Biochemist: The target is an antibiotic biosynthesis monooxygenase from Sphingomonadales, possibly a single domain of it: MLIVAGRIETARELVDELFTELRAGIEDSLREDGCRFYSFGMEDRDLGHILTLQIWRDEAALAAHLARPELGAIVGKWQDRFVVHTRLYDAANERMVGEWRDPAHERLIRESRP

The starting binder is an antibody Fv, numbered sequentially along each chain: VH: QVQLQQPGAELVKPGASVKLSCKASGYNLMFLLPNWVKQRPGQGLEWIGNIQFVVRYKHYNEKFKNKATLTVDTSSSTAYMQLSSLTSDDSAVYYCANLQYYFAYWGQGTLVTVSA VL: DIVMTQAAPSVPVTPGESVSISCRSSKSVYDDKNGHQAYWFLQRPGQSPQLLIYRASDRYSGVPDRFSGSGSGTAFTLRISRVEAEDVGVYYCLQTLEYPYTFGAGTKLELK

How does it sit?

Structural biologist: All the structures and outcomes here are computed, and none is measured. The binder lies mainly against target helices. Heavy-chain Gln52, Val55 and Tyr57 cover the stretch from target Glu59 to Ala63, while heavy-chain Phe31 rests on Leu66, Leu71 and Val75. CDR-H3 reaches target Pro69, Gly72, Ala73 and Gly76, and light-chain Asn34 also meets Pro69.

Biochemist: The first round is heavy-chain F103W, where phenylalanine touches target Gly76. Does that push affinity up or down?

Structural biologist: Up, in the prediction, making this the running best. Tryptophan lies against target Val75 and Gln79 and hydrogen-bonds to the latter. Its larger ring probably adds enough to outweigh heavy-chain Tyr102 leaving target Pro69.

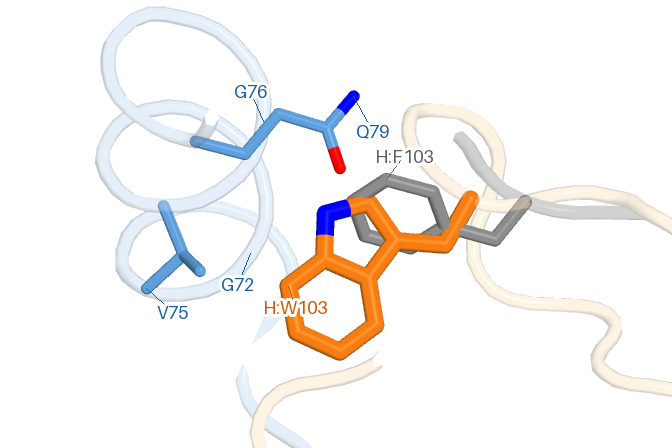
Heavy-chain F103W, with the old side chain gray, the new one orange, and target Gly72, Val75, Gly76 and Gln79 blue. Each close-up shows one of several predicted models, with close polar atoms joined by dashes; the text follows the consensus of the predictions, so the two can differ.

Biochemist: Heavy-chain Val54 grazes target Leu88, Tyr57 covers target Glu59, Ala60 and Ala63, and Tyr102 meets target Gly72 and Ala73. Do V54I, Y57N and Y102R improve binding?

Structural biologist: No, predicted binding is far worse, with no reliable placement on the target. Removing two aromatic rings from small helical residues may cost packing, but no single edit can be blamed.

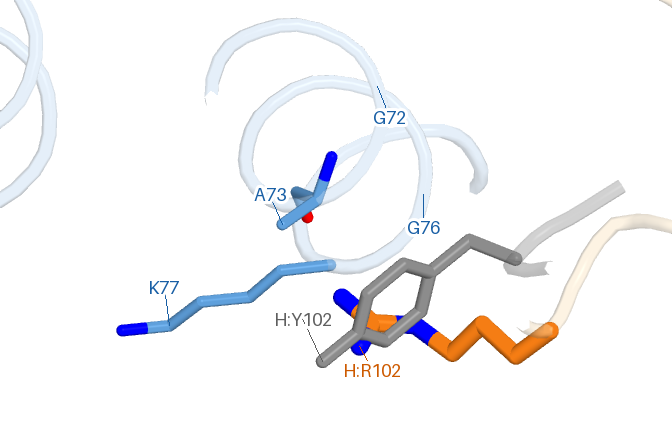
Heavy-chain Y102R, overlaid on the earlier pose, near target Gly72, Ala73 and Lys77.

Biochemist: Next come heavy-chain M30Q and Y102N with light-chain N34W. Methionine touches target Leu66, tyrosine Gly72 and Ala73, and asparagine Pro69. Is the combination deleterious?

Structural biologist: No, it is predicted to be advantageous, and all three edits carry forward. Heavy-chain Gln30 hydrogen-bonds to the backbone of target Val84, and heavy-chain Asn28 to those of Phe82 and Val84. Heavy-chain Tyr27 gains target Val83, heavy-chain Asn102 meets Gly76, and light-chain Trp34 spans Arg68, Pro69 and Glu70. Backbone pairing and broader packing could both contribute.

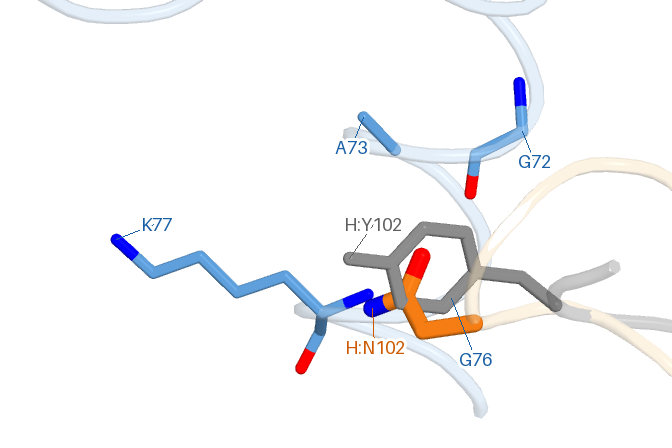
Heavy-chain Y102N beside target Gly72, Ala73 and Gly76.

Biochemist: Heavy-chain Tyr27 now lies on target Asp80 and Val83, while heavy-chain Tyr105 brushes Gln79. Would Y27L with Y105P tighten or loosen the grip?

Structural biologist: Loosen it greatly, as modelled. Leucine only skims target Val75, proline holds nothing consistently, and backbone bonds from heavy-chain Asn28 to target Phe82 and from Gln30 to target Val84 disappear. The missing ring at 27 or a loop distorted by proline might be responsible.

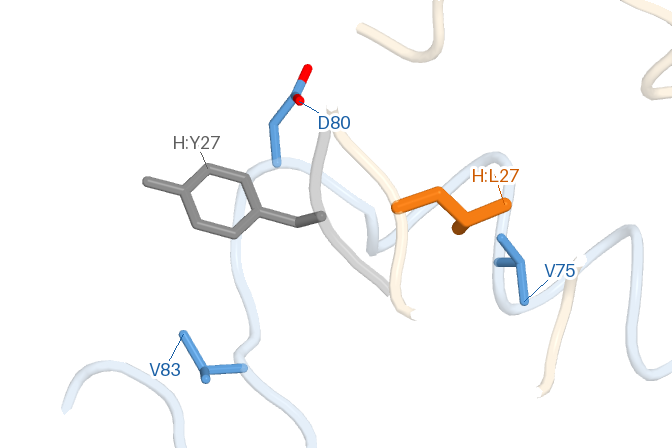
Heavy-chain Y27L with target Val75, Asp80 and Val83.

Biochemist: Heavy-chain Gln30 bonds to target Val84, heavy-chain Leu33 touches Ala67, and light-chain Lys33 sits near the target's similarly charged Arg31. How do heavy-chain Q30L and L33I with light-chain K33R look?

Structural biologist: Poor; computed binding deteriorates sharply. Isoleucine keeps target Ala67, and arginine just reaches Asp28 and Glu70. Leucine touches target Leu66, but its side chain cannot hydrogen-bond to Val84, which may explain why neighboring contacts with Phe82 and Val83 also go.

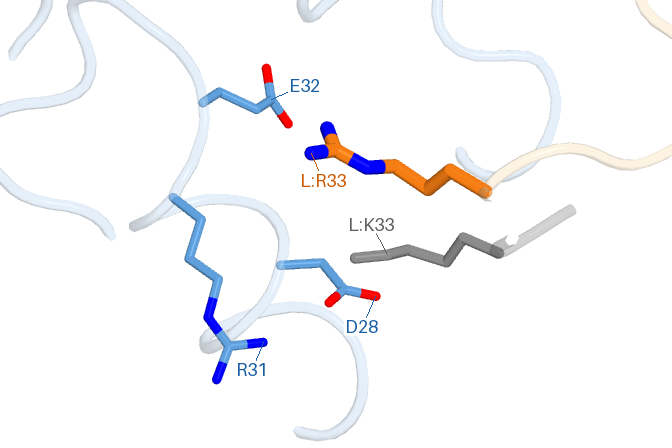
Light-chain K33R near target Asp28, Arg31 and Glu32.

Biochemist: Consider heavy-chain F31E and Y101F with light-chain D31H. Phenylalanine sits among target Leu66, Val75 and Val84, tyrosine touches Pro69, and aspartate has no stable partner. Does affinity go up or down?

Structural biologist: Far down, by prediction, and no convincing binding arrangement emerges. A charge in that hydrophobic patch is a plausible cause, though this round doesn't isolate it.

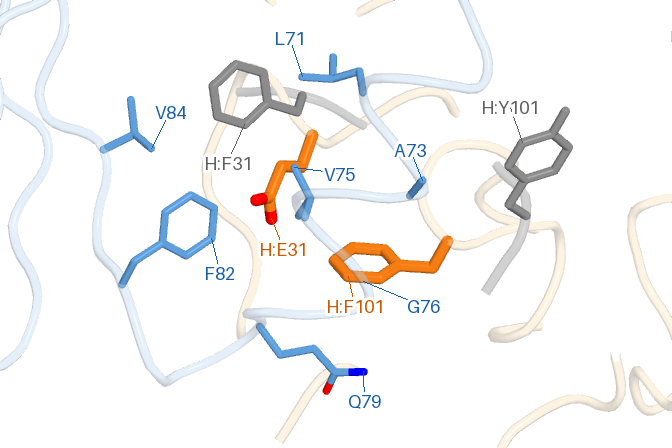
Heavy-chain F31E and Y101F, overlaid on the earlier pose, with target Leu71, Ala73, Val75 and Val84.

Biochemist: Does heavy-chain Y27W alone, replacing the ring on target Asp80 and Val83, improve binding?

Structural biologist: No, it makes predicted binding worse. Tryptophan merely grazes target Gln79, and heavy-chain Asn28 loses its bond to Phe82. Despite new contacts elsewhere, the bulkier ring seems a poorer fit for tyrosine's place.

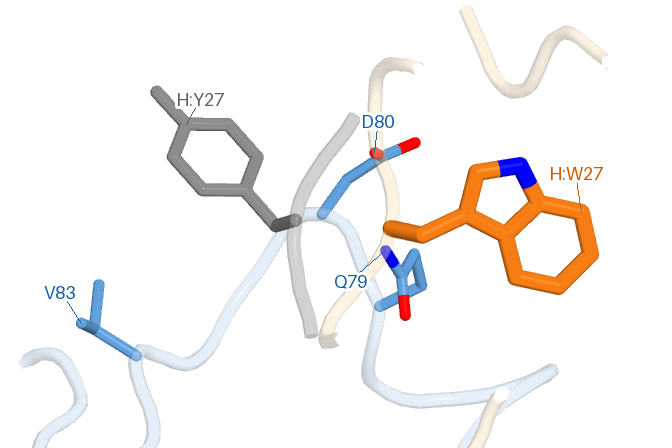
Heavy-chain Y27W beside target Gln79, Asp80 and Val83.

Biochemist: Are heavy-chain F31H and Y57L deleterious? The phenylalanine contacts target Leu66, Val75 and Val84, and the tyrosine Ala60 and Ala63.

Structural biologist: Yes, severely so in the prediction, which leaves the binder's position uncertain. Histidine may be too polar for that patch, and leucine may cover the alanines less well.

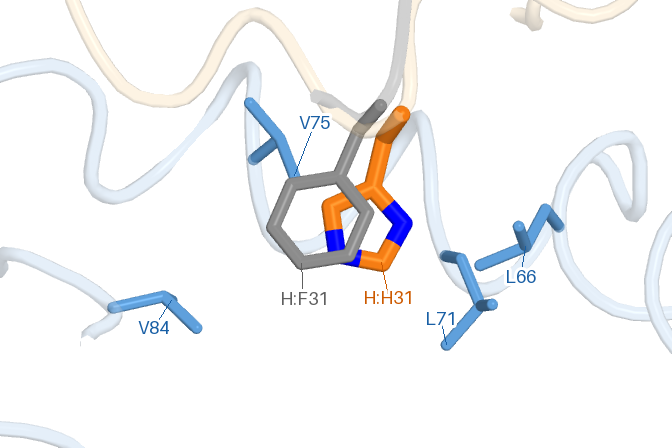
Heavy-chain F31H with target Leu66, Leu71, Val75 and Val84.

Biochemist: Light-chain Trp34 spreads over target Arg68, Pro69 and Glu70. Would W34R tighten or loosen the grip?

Structural biologist: Loosen it, the model suggests. Arginine retains only Glu70 of those three. An opposite charge apparently cannot make up for the broad ring.

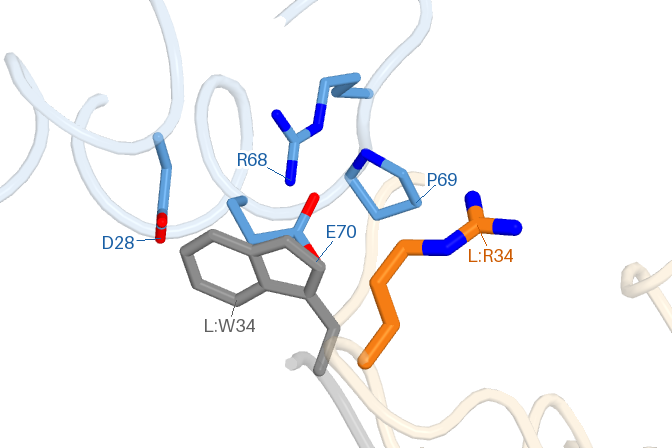
Light-chain W34R near target Arg68, Pro69 and Glu70.

Biochemist: How does heavy-chain F31I look by itself, where the ring meets target Leu66, Val75 and Val84?

Structural biologist: Very poor; predicted binding falls steeply, with no dependable pose. Hydrophobicity alone appears insufficient, so phenylalanine's reach and flat shape probably matter.

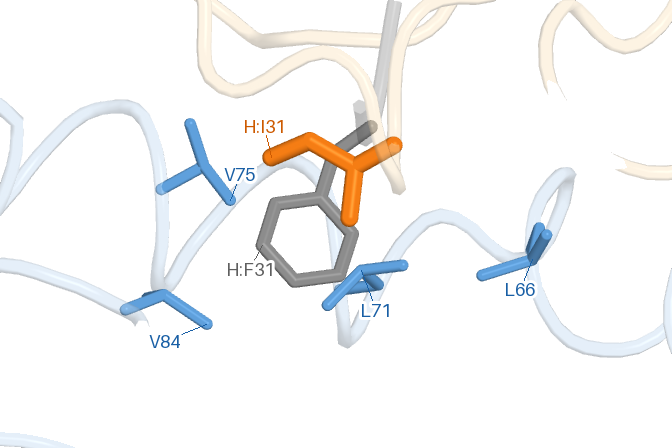
Heavy-chain F31I amid target Leu66, Leu71, Val75 and Val84.

Biochemist: Now take heavy-chain Y27L, F31W and N102R. Tyrosine touches target Asp80 and Val83, phenylalanine the Leu66 patch, and asparagine Gly76. Is affinity pushed up or down?

Structural biologist: Well down, as computed, and the contacts cannot be read with confidence. Tryptophan might overfill phenylalanine's space, but the other edits cloud that inference.

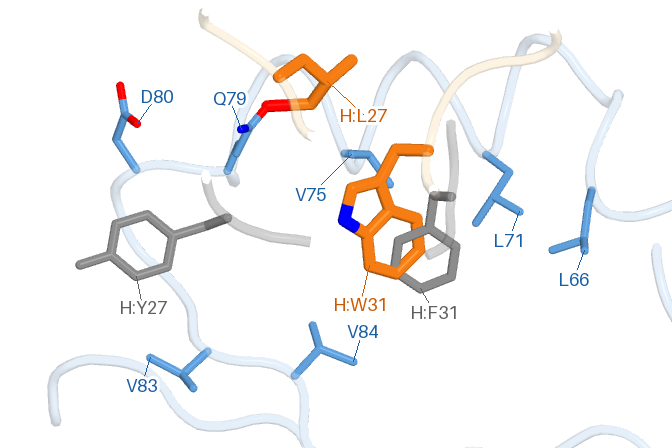
Heavy-chain F31W and Y27L with target Leu66, Val75, Asp80 and Val83.

Biochemist: Heavy-chain Asn102 touches target Gly76, and light-chain Trp34 covers Arg68 through Glu70. Does pairing N102D with W34Y improve binding?

Structural biologist: No, modelled binding worsens. Aspartate scarcely reaches target Ala73. Tyrosine hydrogen-bonds to target Arg68 and Glu70 but rests only against Glu70. Those bonds may not repay the packing lost at both positions.

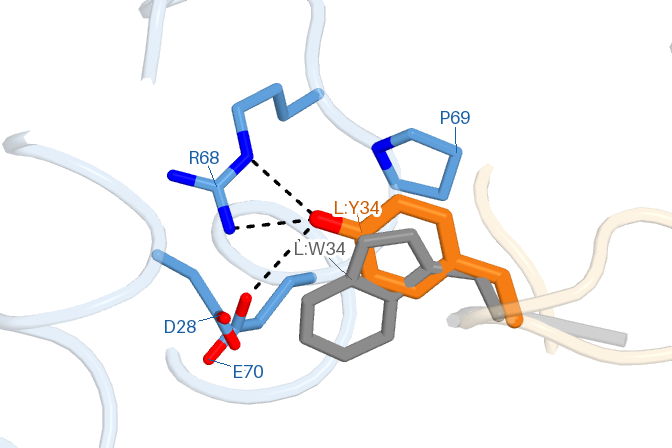
Light-chain W34Y beside target Arg68, Pro69 and Glu70.

Biochemist: Are heavy-chain F31W, Q52D and Y57G deleterious? Phenylalanine occupies the target's hydrophobic patch, glutamine touches Ala63 and Leu66, and tyrosine Ala60 and Ala63.

Structural biologist: Yes, the predicted loss is large, and no trustworthy complex results. Crowding, a new charge beside nonpolar residues and the removal of a ring are all candidates.

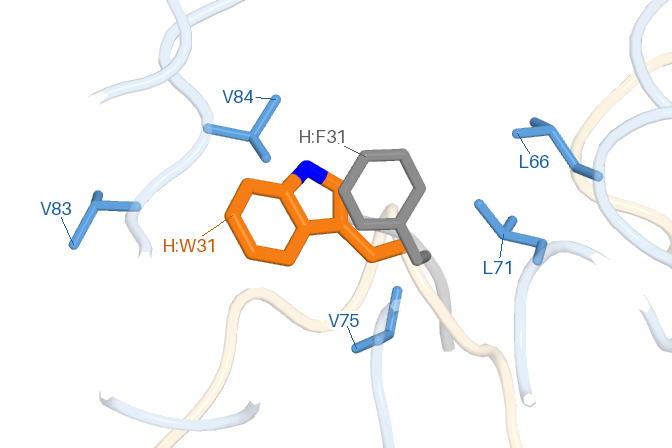
Heavy-chain F31W, overlaid on the earlier pose, among target Leu66, Leu71, Val75 and Val84.

Biochemist: Heavy-chain Gln100 hydrogen-bonds to target Leu66's backbone, and light-chain Gln37 brushes Pro69. Would Q100A with Q37V tighten or loosen things?

Structural biologist: Loosen them considerably, by prediction, with no clear docking position. Alanine lacks glutamine's reach and side-chain hydrogen bonding, which may matter, although the light-chain edit could too.

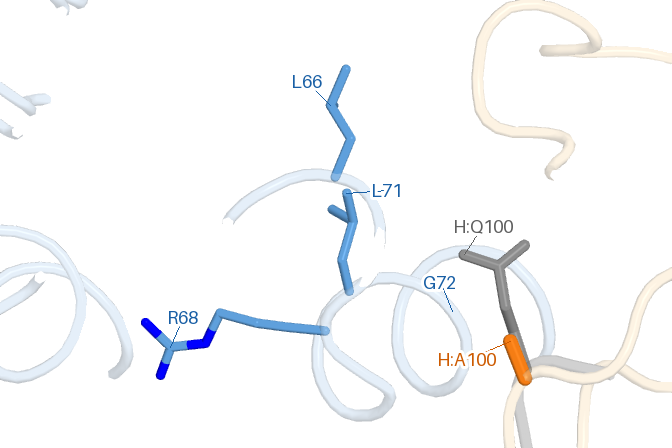
Heavy-chain Q100A with target Leu66, Arg68, Leu71 and Gly72.

Biochemist: How do heavy-chain Q52I and Q100L with light-chain W34H look? Gln52 touches target Ala63 and Leu66, Gln100 bonds to target Leu66, and Trp34 covers target Arg68 through Glu70.

Structural biologist: Poor; predicted binding declines and the binder shifts. Isoleucine keeps target Ala63, leucine trades the backbone bond for packing against Leu71 and Val75, and histidine retains tryptophan's partners while bonding to Glu70. Those contacts don't readily explain the decline, though losses elsewhere at target Phe82 and Val83 might.

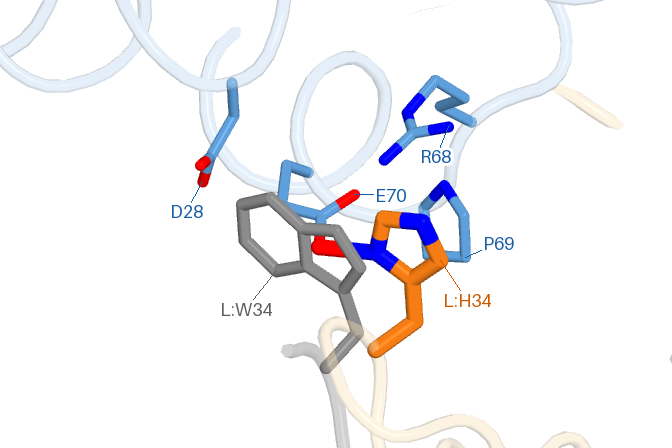
Light-chain W34H near target Arg68, Pro69 and Glu70.

Biochemist: With heavy-chain Gln100 bonded to target Leu66 and heavy-chain Tyr105 grazing Gln79, I'd welcome your opinion on Q100H with Y105I. Up or down?

Structural biologist: Predicted affinity goes up, and this becomes the running best. Histidine hydrogen-bonds to the target backbone at Leu66, Arg68 and Gly72 and nestles against Ala67, Leu71 and Gly72. Isoleucine makes no lasting contact, while heavy-chain Asn28 gains a backbone bond to target Gln79. A ring that both packs and bonds is the likelier explanation, but neither edit appears alone.

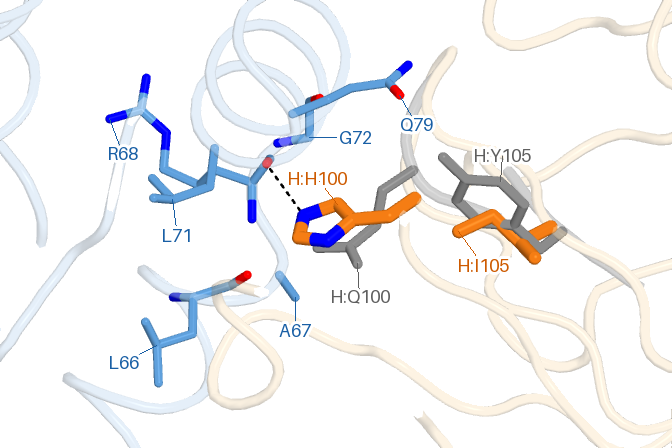
Heavy-chain Q100H and Y105I with target Leu66, Arg68, Gly72 and Gln79.

Biochemist: Which design is best overall?

Structural biologist: That one, predicted to bind far better than the start. It carries heavy-chain M30Q, Q100H, Y102N, F103W and Y105I, plus light-chain N34W: VH: QVQLQQPGAELVKPGASVKLSCKASGYNLQFLLPNWVKQRPGQGLEWIGNIQFVVRYKHYNEKFKNKATLTVDTSSSTAYMQLSSLTSDDSAVYYCANLHYNWAIWGQGTLVTVSA VL: DIVMTQAAPSVPVTPGESVSISCRSSKSVYDDKWGHQAYWFLQRPGQSPQLLIYRASDRYSGVPDRFSGSGSGTAFTLRISRVEAEDVGVYYCLQTLEYPYTFGAGTKLELK

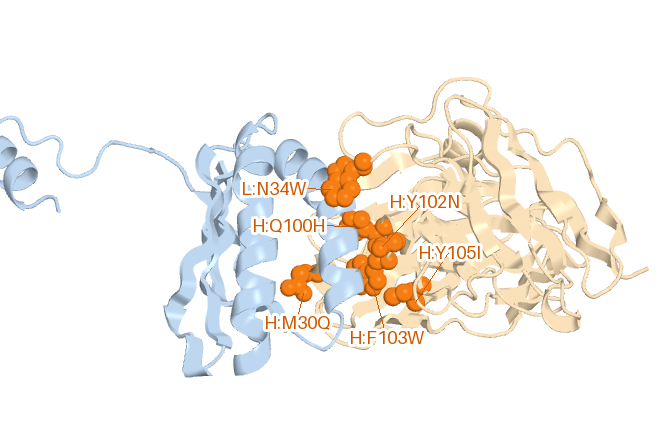
The final complex, with the target pale blue, the binder pale orange, and side chains differing from the start as orange spheres.

Biochemist: So what does this target want from a binder?

Structural biologist: The predictions favor fitted rings on its nonpolar surfaces and polar side chains along its exposed backbone. On the heavy chain, that means Phe31 against target Leu66, Leu71, Val75 and Val84; Trp103 over target Gly72, Val75 and Gly76; Tyr27 on target Asp80 and Val83; and probably Tyr57 on target Ala60 and Ala63. Heavy-chain Asn28, Gln30, Gln52 and His100 supply hydrogen bonds to the target backbone. Light-chain Trp34 covers target Pro69 and Glu70, while light-chain Lys33 forms a salt bridge with target Asp28.

They disfavor replacing heavy-chain Phe31, enlarging heavy-chain Tyr27, or trading light-chain Trp34 for arginine. Less certainly, since those edits come in groups, they also disfavor swapping the side chains that bond to the backbone for nonpolar ones.